Tuning a nanobody against a bacterial DNA repair methyltransferase

Our target is a bacterial methylated-DNA--[protein]-cysteine S-methyltransferase: MAITQKDGIGYEGPVLFAFDGAELCFLGLTDQQADLQKHFPQSALAPATNVQLKAAKNWLLTGEDAPAMTLYGTAFQQKVWKELLKIPCGKTVTYQYVAEKIGKPKAVRAVGSAVGKNPLSVFVPCHRVVHTSGGKVNYGWGAEIKLQLLTFESLL

Our starting binder is a nanobody: QVQLQESGGGLVQAGGSLRLSCAASGNTSNILLMGWYRQAPGKERELVAGIVTGSKPLYADSVKGRFTISRDNAKNTVYLQMNSLKPEDTAVYYCAVPSEDIDGDIDLFPYWGQGTQVTVSS

Numbering runs sequentially along each chain, without an antibody scheme. Every structure and every change in binding here is a computational prediction, unconfirmed by measurement.

The site is a helical stretch of the target, A143 to L155, with neighboring loops. At the start, the binder's L32 and L33 in CDR1, V52 and L58 in CDR2, framework L47 and L108 in CDR3 rest against that stretch. Its K56, in CDR2, forms a salt bridge with the target's loop residue E12. All substitutions are in the binder.

Trial 1. We begin with S55->T in CDR2, where the serine grazes the target's Q148. The predicted interface becomes neither appreciably stronger nor weaker. Threonine packs against Q148, and the binder's L47 gains contact with the target's S154, but this extra contact apparently adds little. We keep the starting design.

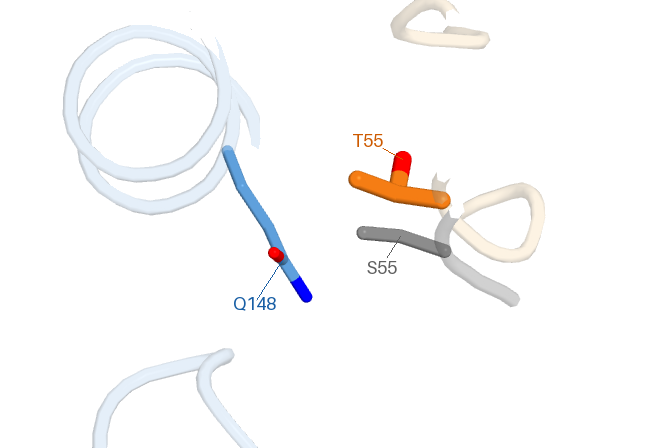
S55->T beside the target's Q148, with the old side chain gray, the new one orange and target residues blue. In every panel, a dashed line is a polar contact in that particular model; the text counts only contacts that most of the models share.

Trial 2. Next comes V52->I in CDR2. The valine sits against the target's E144, L147 and Q148. The substitution is predicted to destabilize the complex greatly, and no reliable pose emerges. Isoleucine is only one carbon larger, which suggests a tight fit against the helix. Valine stays.

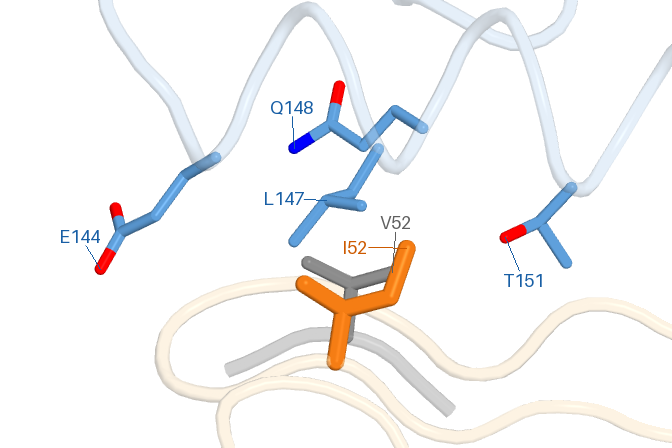
V52->I with the target's E144, L147, Q148 and T151.

Trial 3. Now take S55->G, K56->Q and L58->A together in CDR2. S55 grazes the target's Q148, K56 pairs with E12, and L58 lies against Q148, T151 and F152. The verdict is a severely impaired predicted binder, with no dependable placement. Losing a charge pair and trimming a hydrophobic contact could each hurt, and we cannot separate them. We keep none.

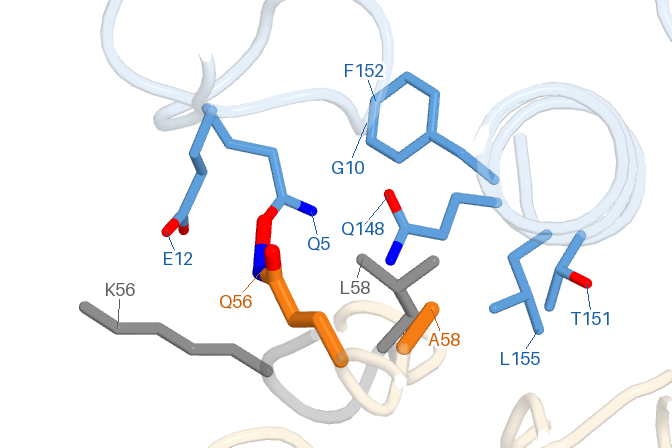
K56->Q and L58->A near the target's E12, Q148, T151 and F152.

Trial 4. Here L58->Y comes with G104->D and L108->N in CDR3. L58 covers the target's Q148, T151 and F152, G104 has no steady partner, and L108 meets L150 and T151. The modelled interface becomes far weaker, with no clear pose. Tyrosine may crowd the helix, or polar asparagine may suit it poorly. We drop all three.

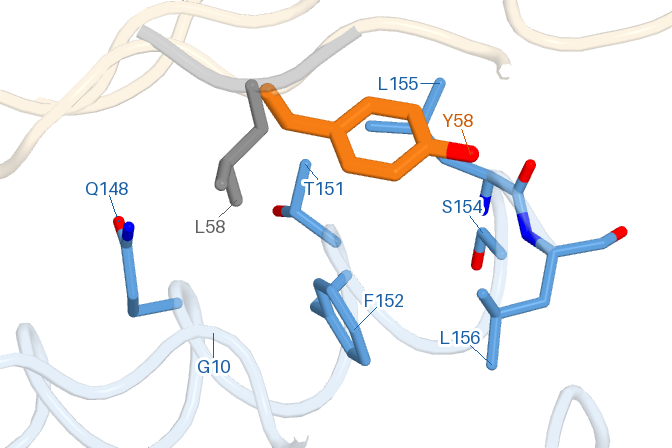
L58->Y, overlaid on the earlier pose, near the target's Q148, T151, F152 and L155.

Trial 5. Consider E100->L in CDR3, where the glutamate just brushes the target's G135. The predicted outcome is a strongly destabilized complex, without a trustworthy pose. So light a contact hardly explains this, though branched leucine may fit poorly beside the loop. The starting design stands.

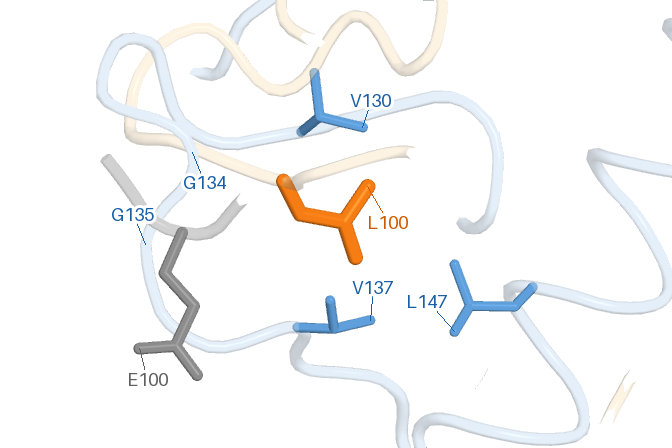
E100->L, overlaid on the earlier pose, near the target's V130, G135 and V137.

Trial 6. We combine E100->A, D103->E and G104->I in CDR3. E100 brushes the target's G135, D103 brushes T132 and S133, and G104 has no steady contact. Our verdict is an improved predicted binder. A100 lightly touches the target's G135 and V137, E103 makes a backbone hydrogen bond with T92, and I104 skims T92, T94 and V130. CDR3 may settle better against these loops, though no single substitution can take the credit. This becomes the best design so far.

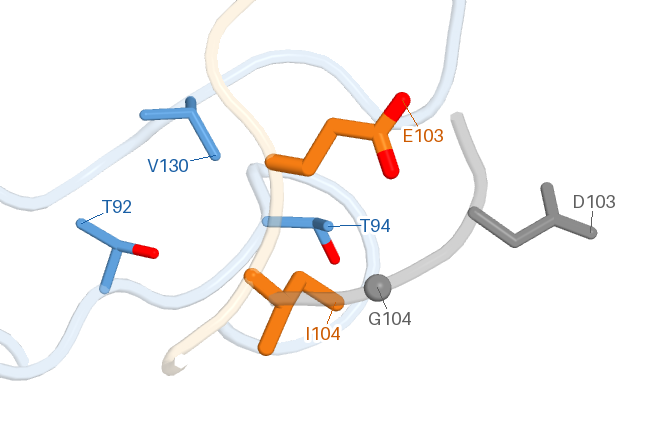
G104->I and D103->E, with the old binder overlaid on the new pose, near the target's T92, T94 and V130.

Trial 7. On that design we try Y59->M in CDR2, with D101->T and L108->Y in CDR3. Y59 grazes the target's L155, D101 grazes G135, and L108 packs against L150. The interface is expected to become much weaker, and the binder finds no convincing position. A bulky ring at 108 may clash, but the cause is unresolved. None is kept.

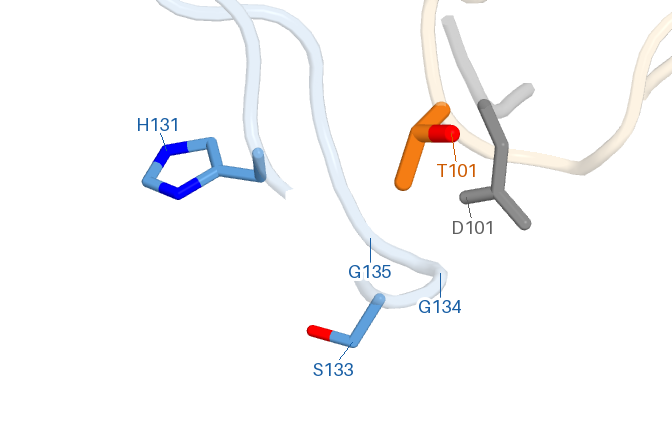
D101->T beside the target's H131, S133, G134 and G135.

Trial 8. Now we make D101->E alone, again replacing the aspartate that grazes the target's G135. This is computed to destabilize the complex severely, leaving no reliable pose. The charge is unchanged and the side chain only one carbon longer, and the contacts do not explain the loss. Aspartate stays.

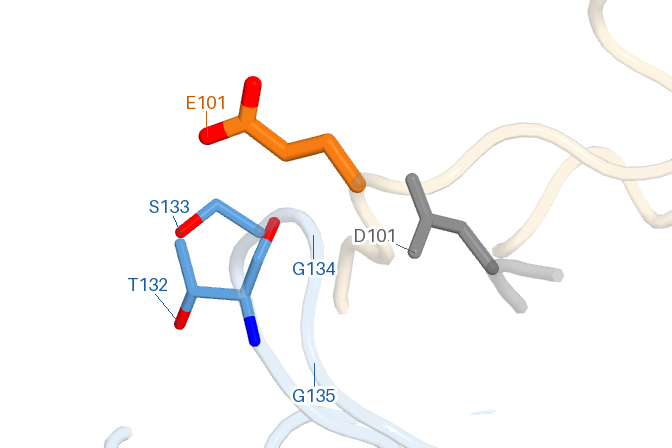
D101->E, overlaid on the earlier pose, beside the target's T132 to G135.

Trial 9. This trial joins L58->T, Y59->V and I104->N. L58 rests on the target's Q148, T151 and F152, Y59 brushes L155, and I104 skims T92, T94 and V130. The prediction is a badly impaired binder with no settled placement. All three substitutions remove nonpolar surface, which may be the shared cost. We set them aside.

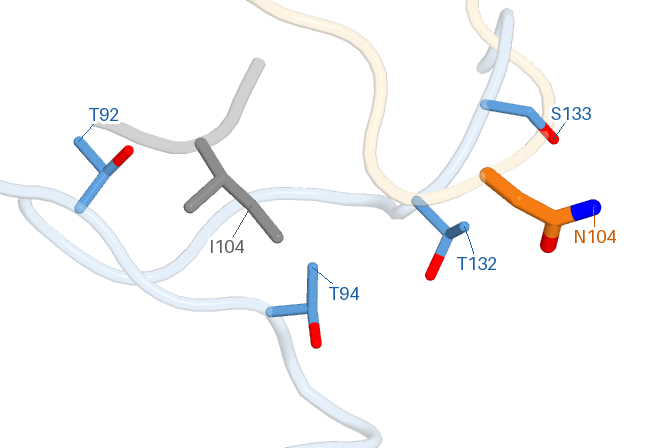
I104->N, overlaid on the earlier pose, near the target's T92, T94, T132 and S133.

Trial 10. Take I102->R in CDR3. The isoleucine nestles against the target's hydrophobic V130, V137 and L150. The predicted interface becomes far weaker, and no pose is dependable. A long, positively charged side chain probably suits this patch poorly, especially with the target's K146 nearby. We keep isoleucine.

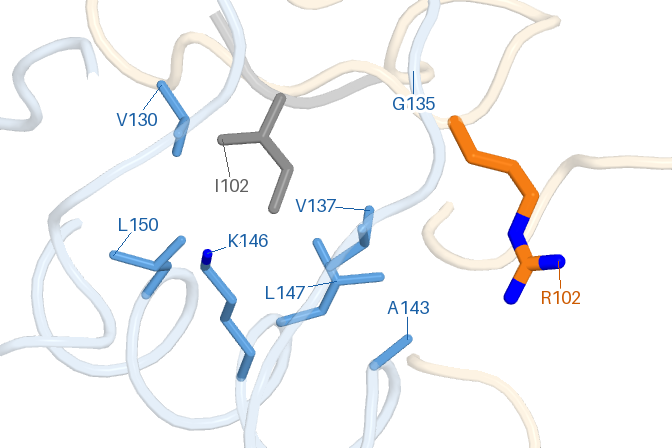
I102->R, overlaid on the earlier pose, near the target's V130, V137, K146 and L150.

Trial 11. We return to CDR2 with S55->Q. In the best design so far, the serine hydrogen-bonds to the target's Q148. The substitution is predicted to stabilize the complex. Glutamine packs against Q148 in place of that bond. Threonine also packed there, on the starting design, without a gain, so longer reach may be what helps. We carry Q55 forward.

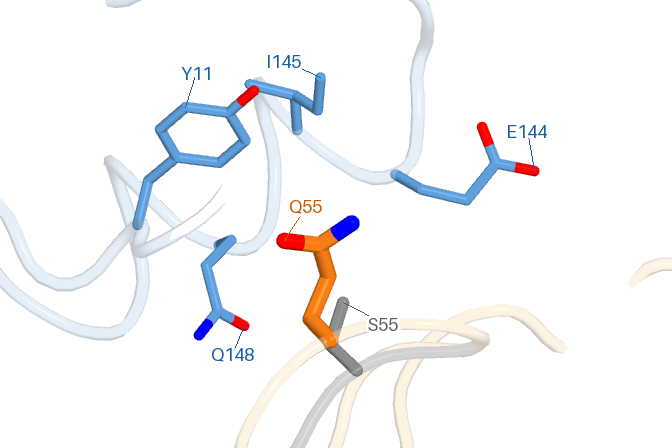
S55->Q with the target's Y11, E144, I145 and Q148.

Trial 12. Next are K56->Q and L58->I, with I106->P in CDR3. K56 has its salt bridge to the target's E12 and a backbone hydrogen bond with Q148. L58 covers Q148, T151 and F152, while I106 brushes K91 and T92. The modelled verdict is a greatly impaired binder, lacking a clear pose. The lost charge pair is one plausible cause, as are altered packing and a constrained backbone. None is retained.

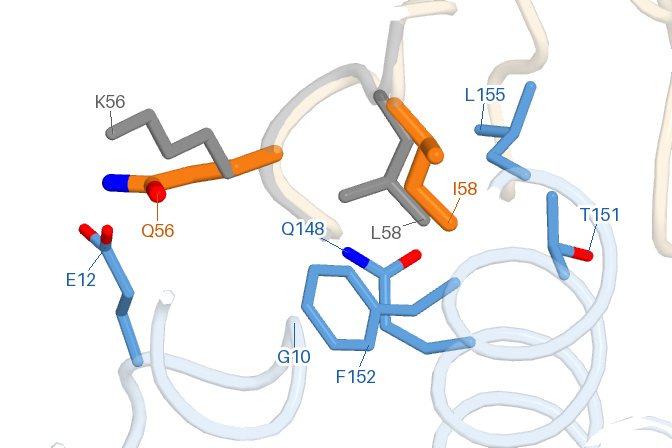
L58->I and K56->Q, overlaid on the earlier pose, near the target's E12, Q148, T151 and F152.

Trial 13. Now come V52->W, K56->D and I106->E. V52 sits against the target's E144 and L147, K56 engages E12 and Q148, and I106 grazes K91 and T92. The interface is predicted to weaken drastically, with no credible pose. Tryptophan probably overfills a spot that did not tolerate isoleucine, and aspartate would face E12 with like charge. We discard the set.

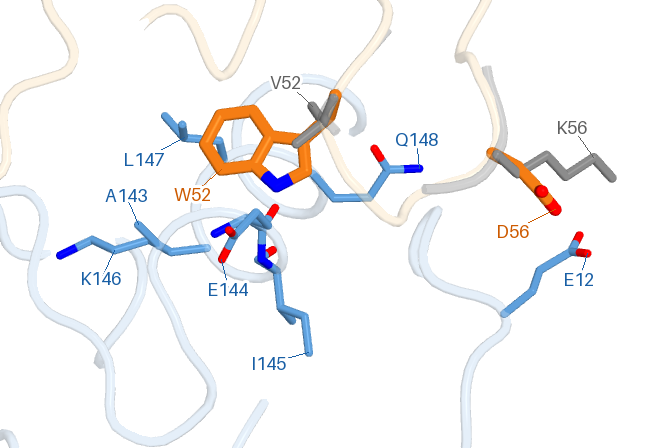
V52->W and K56->D, overlaid on the earlier pose, near the target's E12, E144, L147 and Q148.

Trial 14. We try L33->I in CDR1 with L58->K and Y59->F. L33 contacts the target's L147, L58 lies on Q148, T151 and F152, and Y59 brushes L155. The computed outcome is a heavily destabilized complex with no reliable placement. Putting a charge against F152 looks the harshest change, though it is not isolated. The best design so far stands.

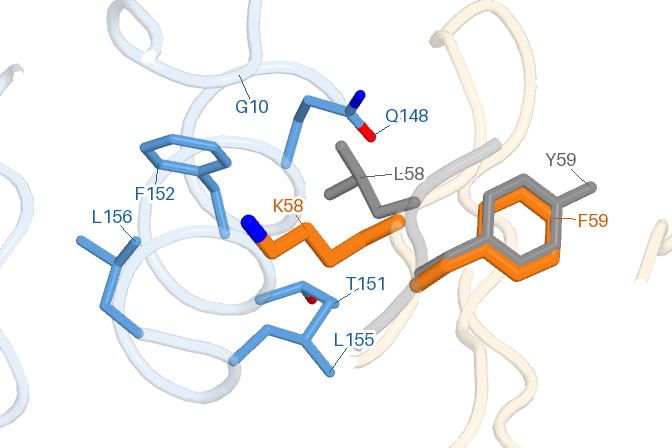
L58->K and Y59->F, overlaid on the earlier pose, near the target's T151, F152 and L155.

Trial 15. Back in CDR3, we make I102->H. By now the isoleucine only skims the target's V130 and L147. The verdict is an improved predicted binder. Histidine has no steady target contact, so contacts do not explain the gain. Shorter than arginine and mostly uncharged, it may let the loop adopt a better shape. We keep it.

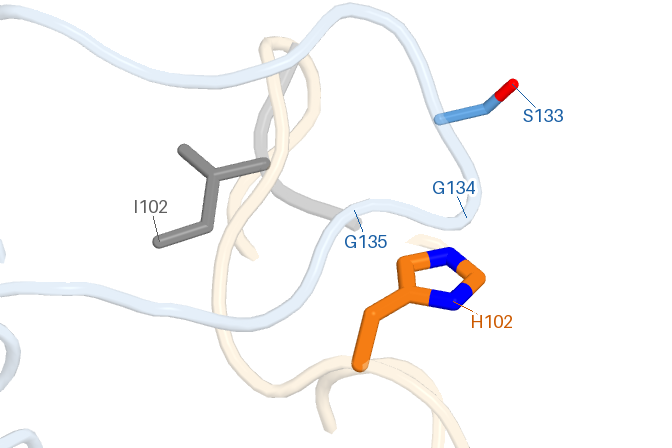
I102->H, with the old binder overlaid on the new pose, beside the target's S133, G134 and G135.

Trial 16. Here we combine P98->A, D101->E and D105->P in CDR3. P98 and D101 have no steady partners, while D105 brushes the target's V130 through S133. The predicted interface becomes stronger. A98 grazes the target's L147, E101 packs against K136, and P105 against V130, H131 and T132. Elsewhere, the binder's A100 gains a backbone-to-backbone hydrogen bond with V137, its L32 reaches A143, and its E103 meets V130. Its I104 loses packing on V130 and V137, and its D61 no longer sits near the target's like-charged D7. Moving the proline may reshape CDR3, which could explain why E101 is accepted here after faring badly alone. We keep all three.

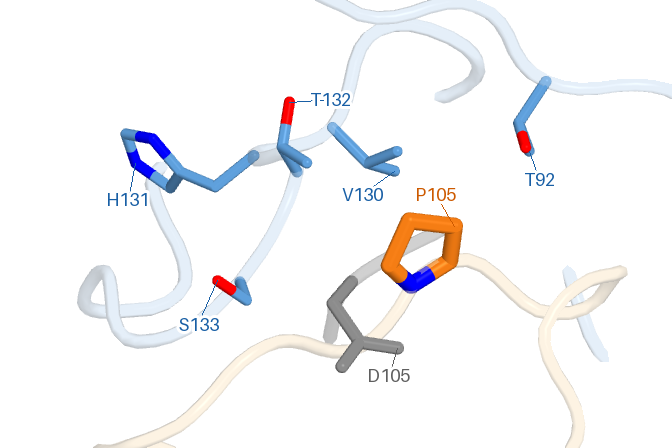
D105->P with the target's T92 and V130 to S133.

The best design overall carries S55->Q, P98->A, E100->A, D101->E, I102->H, D103->E, G104->I and D105->P. It is predicted to bind far better than the start, with a confidently modelled interface: QVQLQESGGGLVQAGGSLRLSCAASGNTSNILLMGWYRQAPGKERELVAGIVTGQKPLYADSVKGRFTISRDNAKNTVYLQMNSLKPEDTAVYYCAVASAEHEIPIDLFPYWGQGTQVTVSS

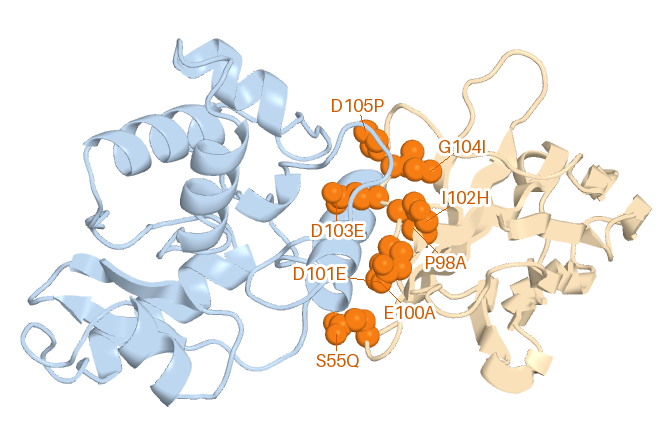
The final complex, with the target pale blue, the binder pale orange and side chains that differ from the start as orange spheres.

So what does this target want? Along its helical stretch, the predictions favor modestly sized hydrophobic side chains: binder L32 against A143, E144 and L147, V52 against E144 and L147, L58 against Q148, T151 and F152, and L47 against L155. They also favor glutamine at binder position 55, against Q148, and lysine at 56, paired with E12.

At the target's V130 to V137 loop, they favor a closely fitting CDR3. The binder's small A100 bonds backbone to backbone with V137, E101 lies against K136, H102 against G134, and P105 against V130 to T132. Its E103 packs against V130 and V137, hydrogen-bonds to the backbones of H131 and G135, and forms a salt bridge with K146. Apart from H102, these residues arrived in groups, so their individual worth is uncertain.

The predictions argue against extra bulk at binder position 52, leucine at 100, arginine at 102, and glutamate at 101 without the accompanying loop changes. Every variant replacing K56 or L58 also fares far worse, although always alongside other substitutions, so the predictions favor leaving both in place.